User: The target is a DUF2089 family protein from Alistipes sp.

Target sequence: MATKKLPKVCPSCGGVLNVHMMHCTGCETTIEGDYVLPTLMRLSEEDQKFVYDFMMCSGSLKALAQKMGLSYPSVRNRLDELIDELGRLG

Starting antibody Fv, numbered sequentially along each chain: VH: EVQLVESGGGLVQPDGSLRLSCAVSGYTFSEEFEINWIRQTPGKGLEWVASVDDDGDTDYNPSVKGRITISRDGSKNTFYLQMNSLRAEDTAVYYCAKKGFSYSGDAKIVWGQGTLVTVSS VL: DIQLTQSPSSLSASVGDRVTITCRASKSVEYYGRLYLNWYQQKPGRAPKLLIYAANRLESGVPSRFSGSGSGTDFTLTISSLQPEDFATYYCQQDLGKNRTFGQGTKVEIK

Advisor: All structures and binding effects discussed here are computed predictions rather than laboratory measurements.

User: Does light G33E/K98G improve or worsen binding?

Advisor: It worsens predicted binding sharply. In the parent, light G33 grazes target E46 and light K98 rests against target L70. The variant cannot be placed reliably on the target, so its contacts are unknown. A glutamate might repel E46, and a glycine has no side chain to cover L70, but neither edit is tested alone.

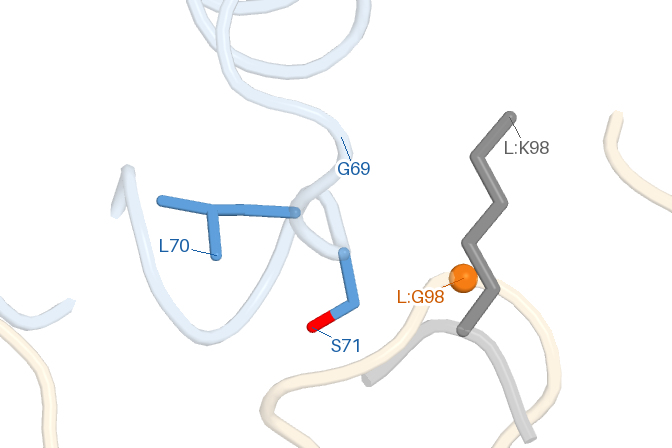
Light K98G near target G69, L70 and S71, with the old side chain gray, the new one orange and target residues blue. Each close-up shows one of several predicted models, with close polar atoms joined by dashes; a bond that most other predictions lack is treated as absent in the text.

User: What happens when the binder carries light Y32D/R34N?

Advisor: Binding probably deteriorates, by the predictions. Light Y32 lies against target K49, F50, D53 and R78, hydrogen-bonding to the last two, while light R34 touches R78 and forms a salt bridge with target E81. The variant's placement is uncertain. Adding an acid near target D53 and removing the charge facing E81 could each hurt.

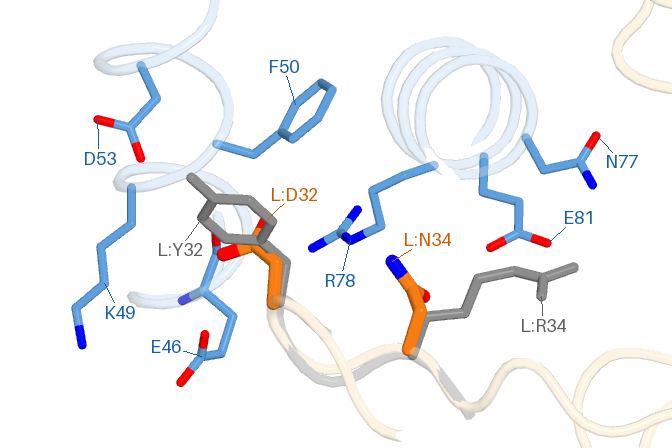
Light Y32D/R34N laid onto the parent's pose, with target K49, F50, D53, R78 and E81.

User: Should light G33L/L96N go into affinity maturation?

Advisor: No; it is predicted to undermine binding. Light G33 sits beside target E46, and light L96 contacts target L70 while making backbone hydrogen bonds with target S71. No dependable binding geometry emerges for the variant. Leucine may crowd the glycine's space, or polar asparagine may suit L70 poorly.

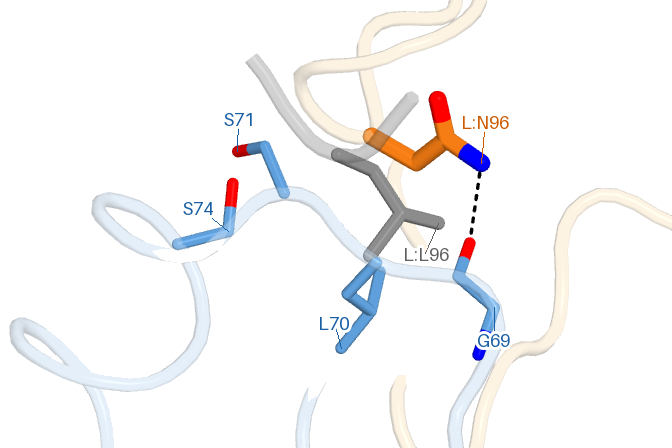
Light L96N with target G69, L70, S71 and S74.

User: Your verdict on heavy S102W: a help, a hindrance or neither?

Advisor: Neither, really, as modelled, so the parent stays. The serine only brushes target D80, and the tryptophan only brushes target R76 and D80. The large ring apparently finds little to grip.

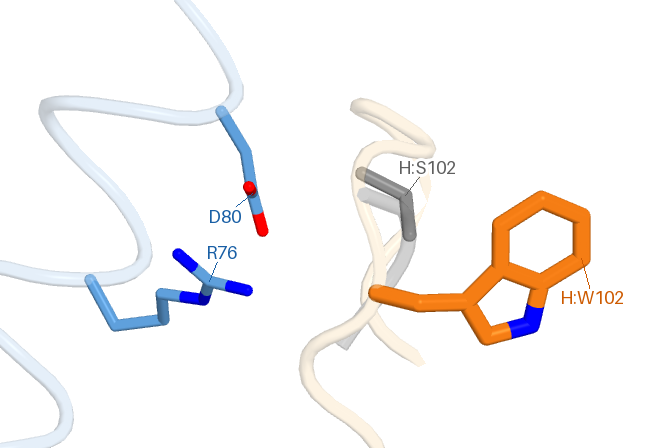
Heavy S102W with target R76 and D80.

User: Tighter or looser binding after heavy D53L?

Advisor: Tighter, by prediction, and this variant becomes the parent. This CDR-H2 position gives up a salt bridge with target K62 and settles against target Y72. Heavy D55 and D57 already pair with K62, so the aspartate is plausibly worth less than a nonpolar side chain against the aromatic ring.

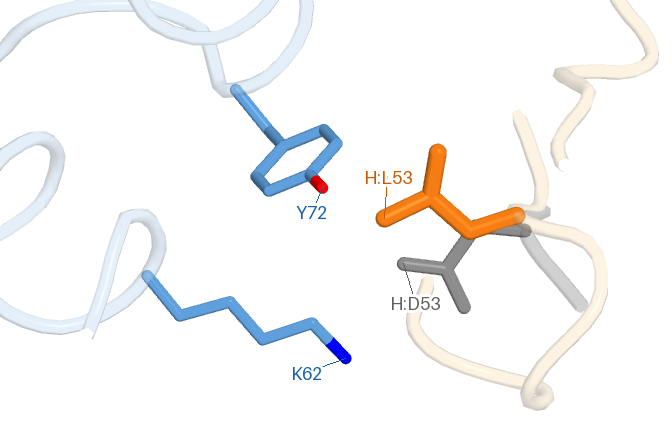
Heavy D53L with target K62 and Y72.

User: Does heavy I35M/L53D improve or worsen binding?

Advisor: It worsens computed binding. Heavy D53 recovers the salt bridge with target K62 but loses the contact with target Y72. Heavy position 35 makes no lasting target contact as either residue. The result fits a preference for leucine at heavy 53, though the methionine may also contribute indirectly.

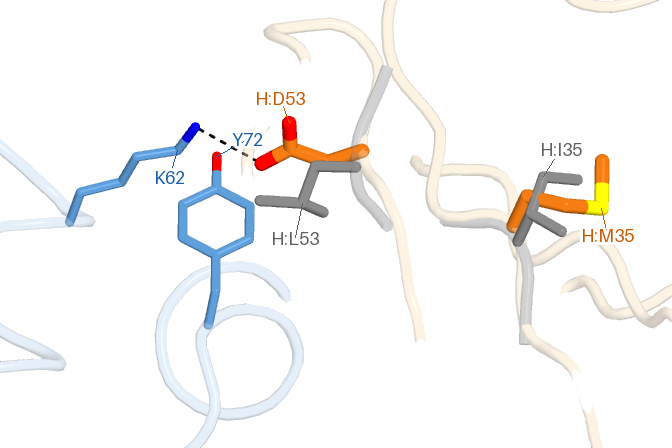
Heavy I35M/L53D with target K62 and Y72.

User: What happens with light L96K?

Advisor: Binding is expected to deteriorate. In CDR-L3, the lysine keeps the contact with target L70 and the backbone pairing with target S71, and adds a backbone hydrogen bond to target S74. Heavy Y103 also reaches target D84. These contacts don't explain the loss; placing a charge beside nonpolar L70 may be costly.

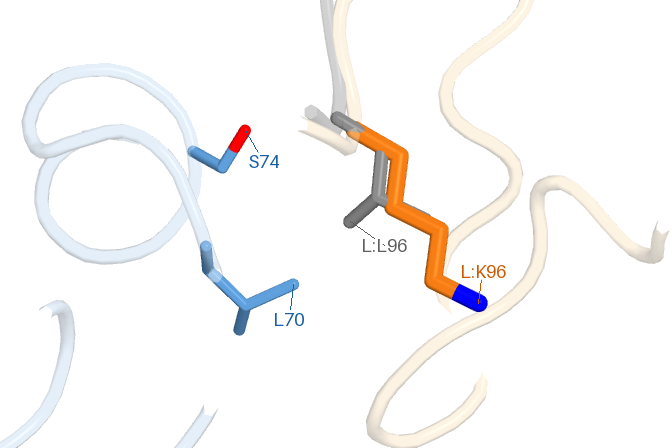
Light L96K with target L70 and S74.

User: Should heavy E32D/F101L go forward?

Advisor: No; it seems to weaken modelled binding. The shorter heavy D32 keeps the salt bridge with target R76 but loses the hydrogen bond to target Y72. Heavy L101 touches target P73 and R76, as the phenylalanine does, and Y72 as well. Either the acid's shorter reach or the missing aromatic ring could be responsible.

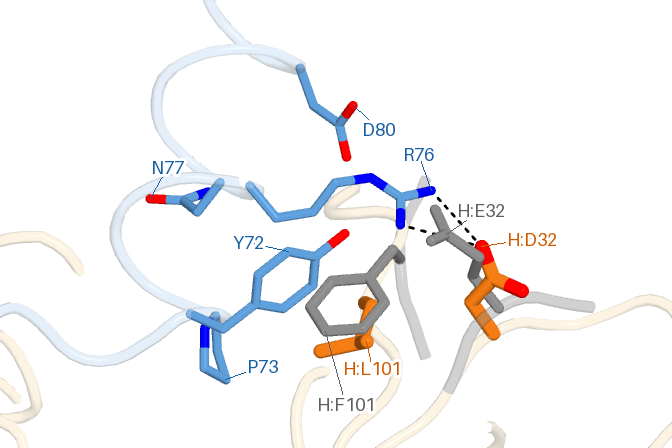
Heavy E32D/F101L with target Y72, P73 and R76.

User: Is heavy S102T/light L96F a help, a hindrance or neither?

Advisor: A predicted hindrance. In the current parent, heavy S102 hydrogen-bonds to target D80, whereas threonine merely skims target R76 and D80. Light F96 keeps the contact with target L70 and the backbone pairing with target S71, but loses a further hydrogen bond to S71. Light Y31 shifts from target M68 to F50 and V75. The lost hydrogen bonds may matter, though the edits' effects cannot be separated.

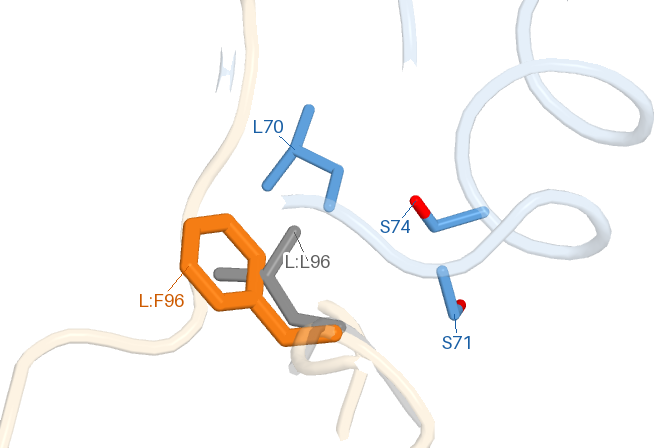
Light L96F with target L70, S71 and S74.

User: Tighter or looser after light R34K?

Advisor: Looser, as computed. In CDR-L1, lysine preserves the salt bridge with target E81 and the contact with target R78, but no longer lies snugly against E81. This suggests that charge alone is not enough, and that arginine's broad, flat tip fits better.

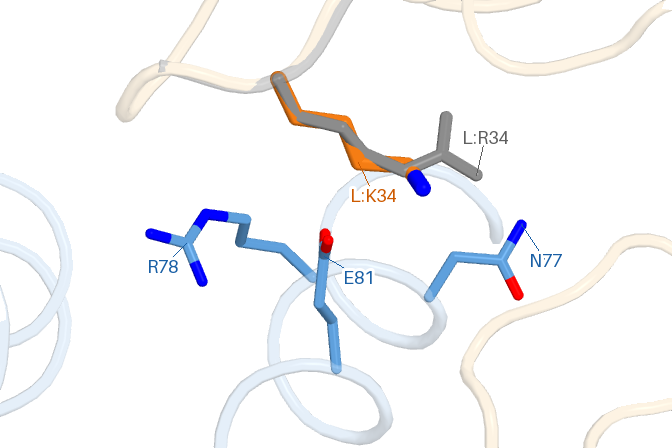
Light R34K with target N77, R78 and E81.

User: Does heavy D57N/light R34S improve or worsen binding?

Advisor: It is predicted to worsen it. Heavy N57 still touches target K62, but without the salt bridge. Light S34 offers a hydrogen bond to target E81 in place of arginine's salt bridge and packing. Light Y32 also leaves target K49 and F50 for E46 and loses its bond to target D53, while light Y31 gains target R78 and heavy K99 gains target P73. Lost charge pairing at either site is a plausible cause.

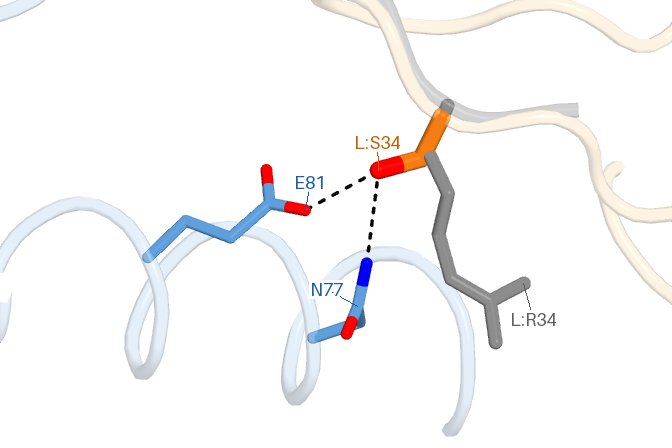
Light R34S with target N77 and E81, the parent laid onto the variant's pose.

User: What happens when the binder carries heavy E34M/K99E?

Advisor: Modelled binding deteriorates. Heavy E34 sits against target P73, while methionine only grazes Y72 and P73. Heavy position 99 swaps a faint contact with target N77 for one with P73. Light Y31 gains target R78, but heavy D57 loses its salt bridge with target K62, heavy F101 leaves target R76, and light Y32 leaves target K49. Together the edits appear to disturb the wider interface.

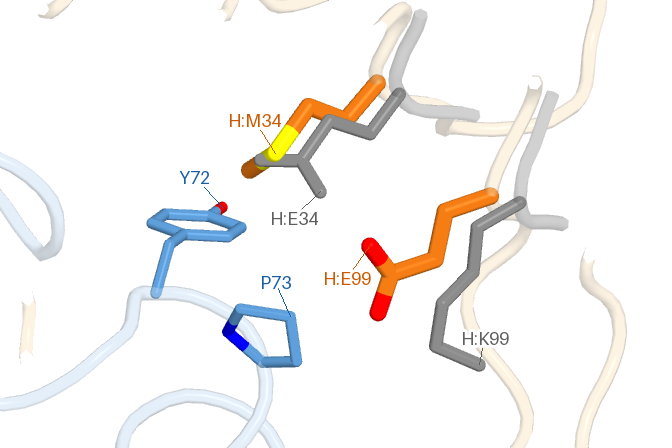
Heavy E34M/K99E with target Y72 and P73, the parent laid onto the variant's pose.

User: Should light R34Y go into affinity maturation?

Advisor: No; it is expected to undermine binding. Tyrosine lies against target R78 and E81, as arginine does, but cannot form the salt bridge. Taken with the lysine variant, this suggests that the position needs both positive charge and close packing.

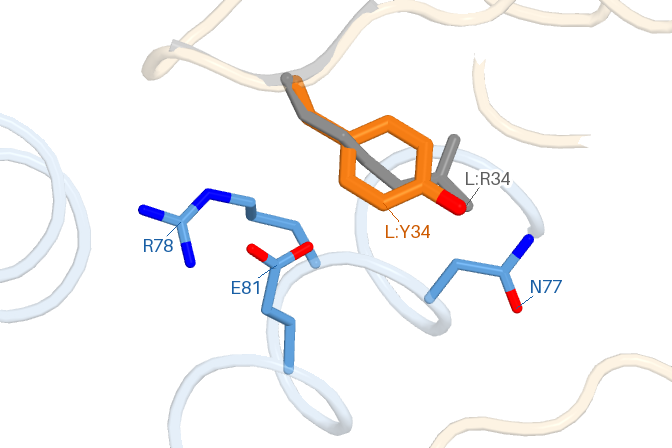
Light R34Y with target N77, R78 and E81.

User: Your verdict on heavy S102H/light Y32S?

Advisor: A help, by prediction, and both edits enter the parent. Heavy H102 keeps the backbone hydrogen bond to target D80 but loses serine's side-chain bond. Light S32 gives up target K49, F50 and D53, yet stays against target R78 and adds a hydrogen bond to it. Light Y31 now meets F50, and heavy Y103 meets target D84. Less favorably, light E30 approaches the like-charged target E46, and light R34 slips off R78. The smaller serine may let its loop settle better, but neither edit can be credited alone.

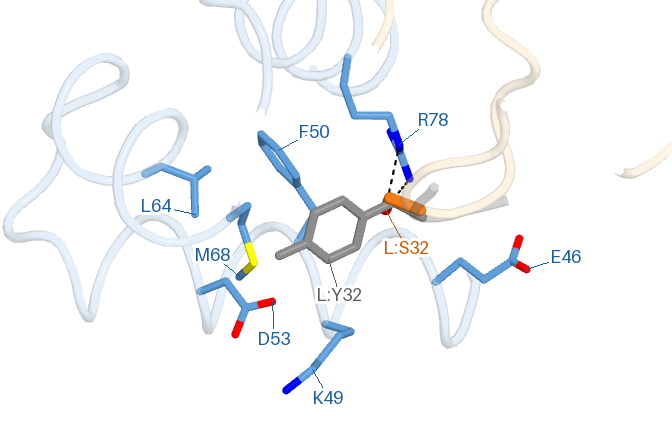
Light Y32S with target E46, K49, F50, D53 and R78.

User: Tighter or looser after heavy H102W/light G97M?

Advisor: Tighter, as modelled, so both edits are kept. Heavy W102 trades the backbone hydrogen bond to target D80 for one to target N77, and rests against N77. Heavy Y103 leaves target I83 and gains packing and a hydrogen bond with target E81, although light R34 comes near the like-charged target R78. Light G97 only brushes target S71, and methionine is similarly loose against target G69, L70 and S71. The rearranged CDR-H3 may explain the gain, but tryptophan alone looks neutral in the starting design, so it may depend on light M97 or the earlier edits.

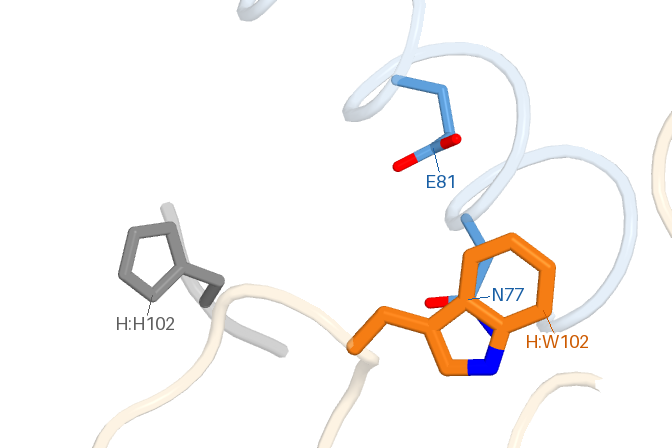
Heavy H102W with target N77 and E81, the parent laid onto the variant's pose.

User: Which design is best overall?

Advisor: The one carrying heavy D53L/S102W and light Y32S/G97M relative to the start. It is predicted to bind far better than the starting design, with moderate confidence in its modelled interface.

Its sequence: VH: EVQLVESGGGLVQPDGSLRLSCAVSGYTFSEEFEINWIRQTPGKGLEWVASVLDDGDTDYNPSVKGRITISRDGSKNTFYLQMNSLRAEDTAVYYCAKKGFWYSGDAKIVWGQGTLVTVSS VL: DIQLTQSPSSLSASVGDRVTITCRASKSVEYSGRLYLNWYQQKPGRAPKLLIYAANRLESGVPSRFSGSGSGTDFTLTISSLQPEDFATYYCQQDLMKNRTFGQGTKVEIK

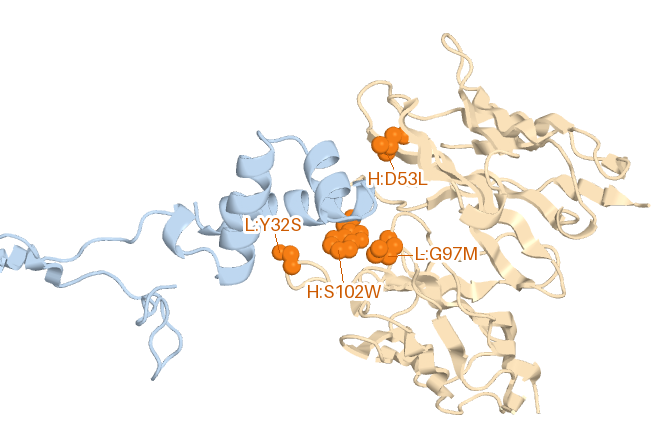
The whole final complex, with the target pale blue, the binder pale orange and the side chains that differ from the start as orange spheres.

User: What does this target want from a binder?

Advisor: The predictions favor nonpolar side chains along target L70 to P73: light L96 against L70, with its backbone paired to S71, heavy L53 against Y72, and heavy F101 over Y72 and P73. Around them they favor complementary charges, with heavy E32 facing target R76, heavy D55 and D57 facing target K62, and light R34 and R57 facing target E81.

Along the target's helix, the best model uses aromatic heavy W102 at N77, heavy Y103 at D80, E81 and D84, and small, polar light S32 at R78. Heavy W102, light S32 and light M97 are supported only in combination with other edits.

The predictions argue against lysine or tyrosine at light 34, lysine at light 96, and a return to aspartate at heavy 53. Paired edits also counsel caution about other replacements of light R34 or L96, enlarging light G33, shrinking heavy E32 or F101, and neutralizing heavy D57.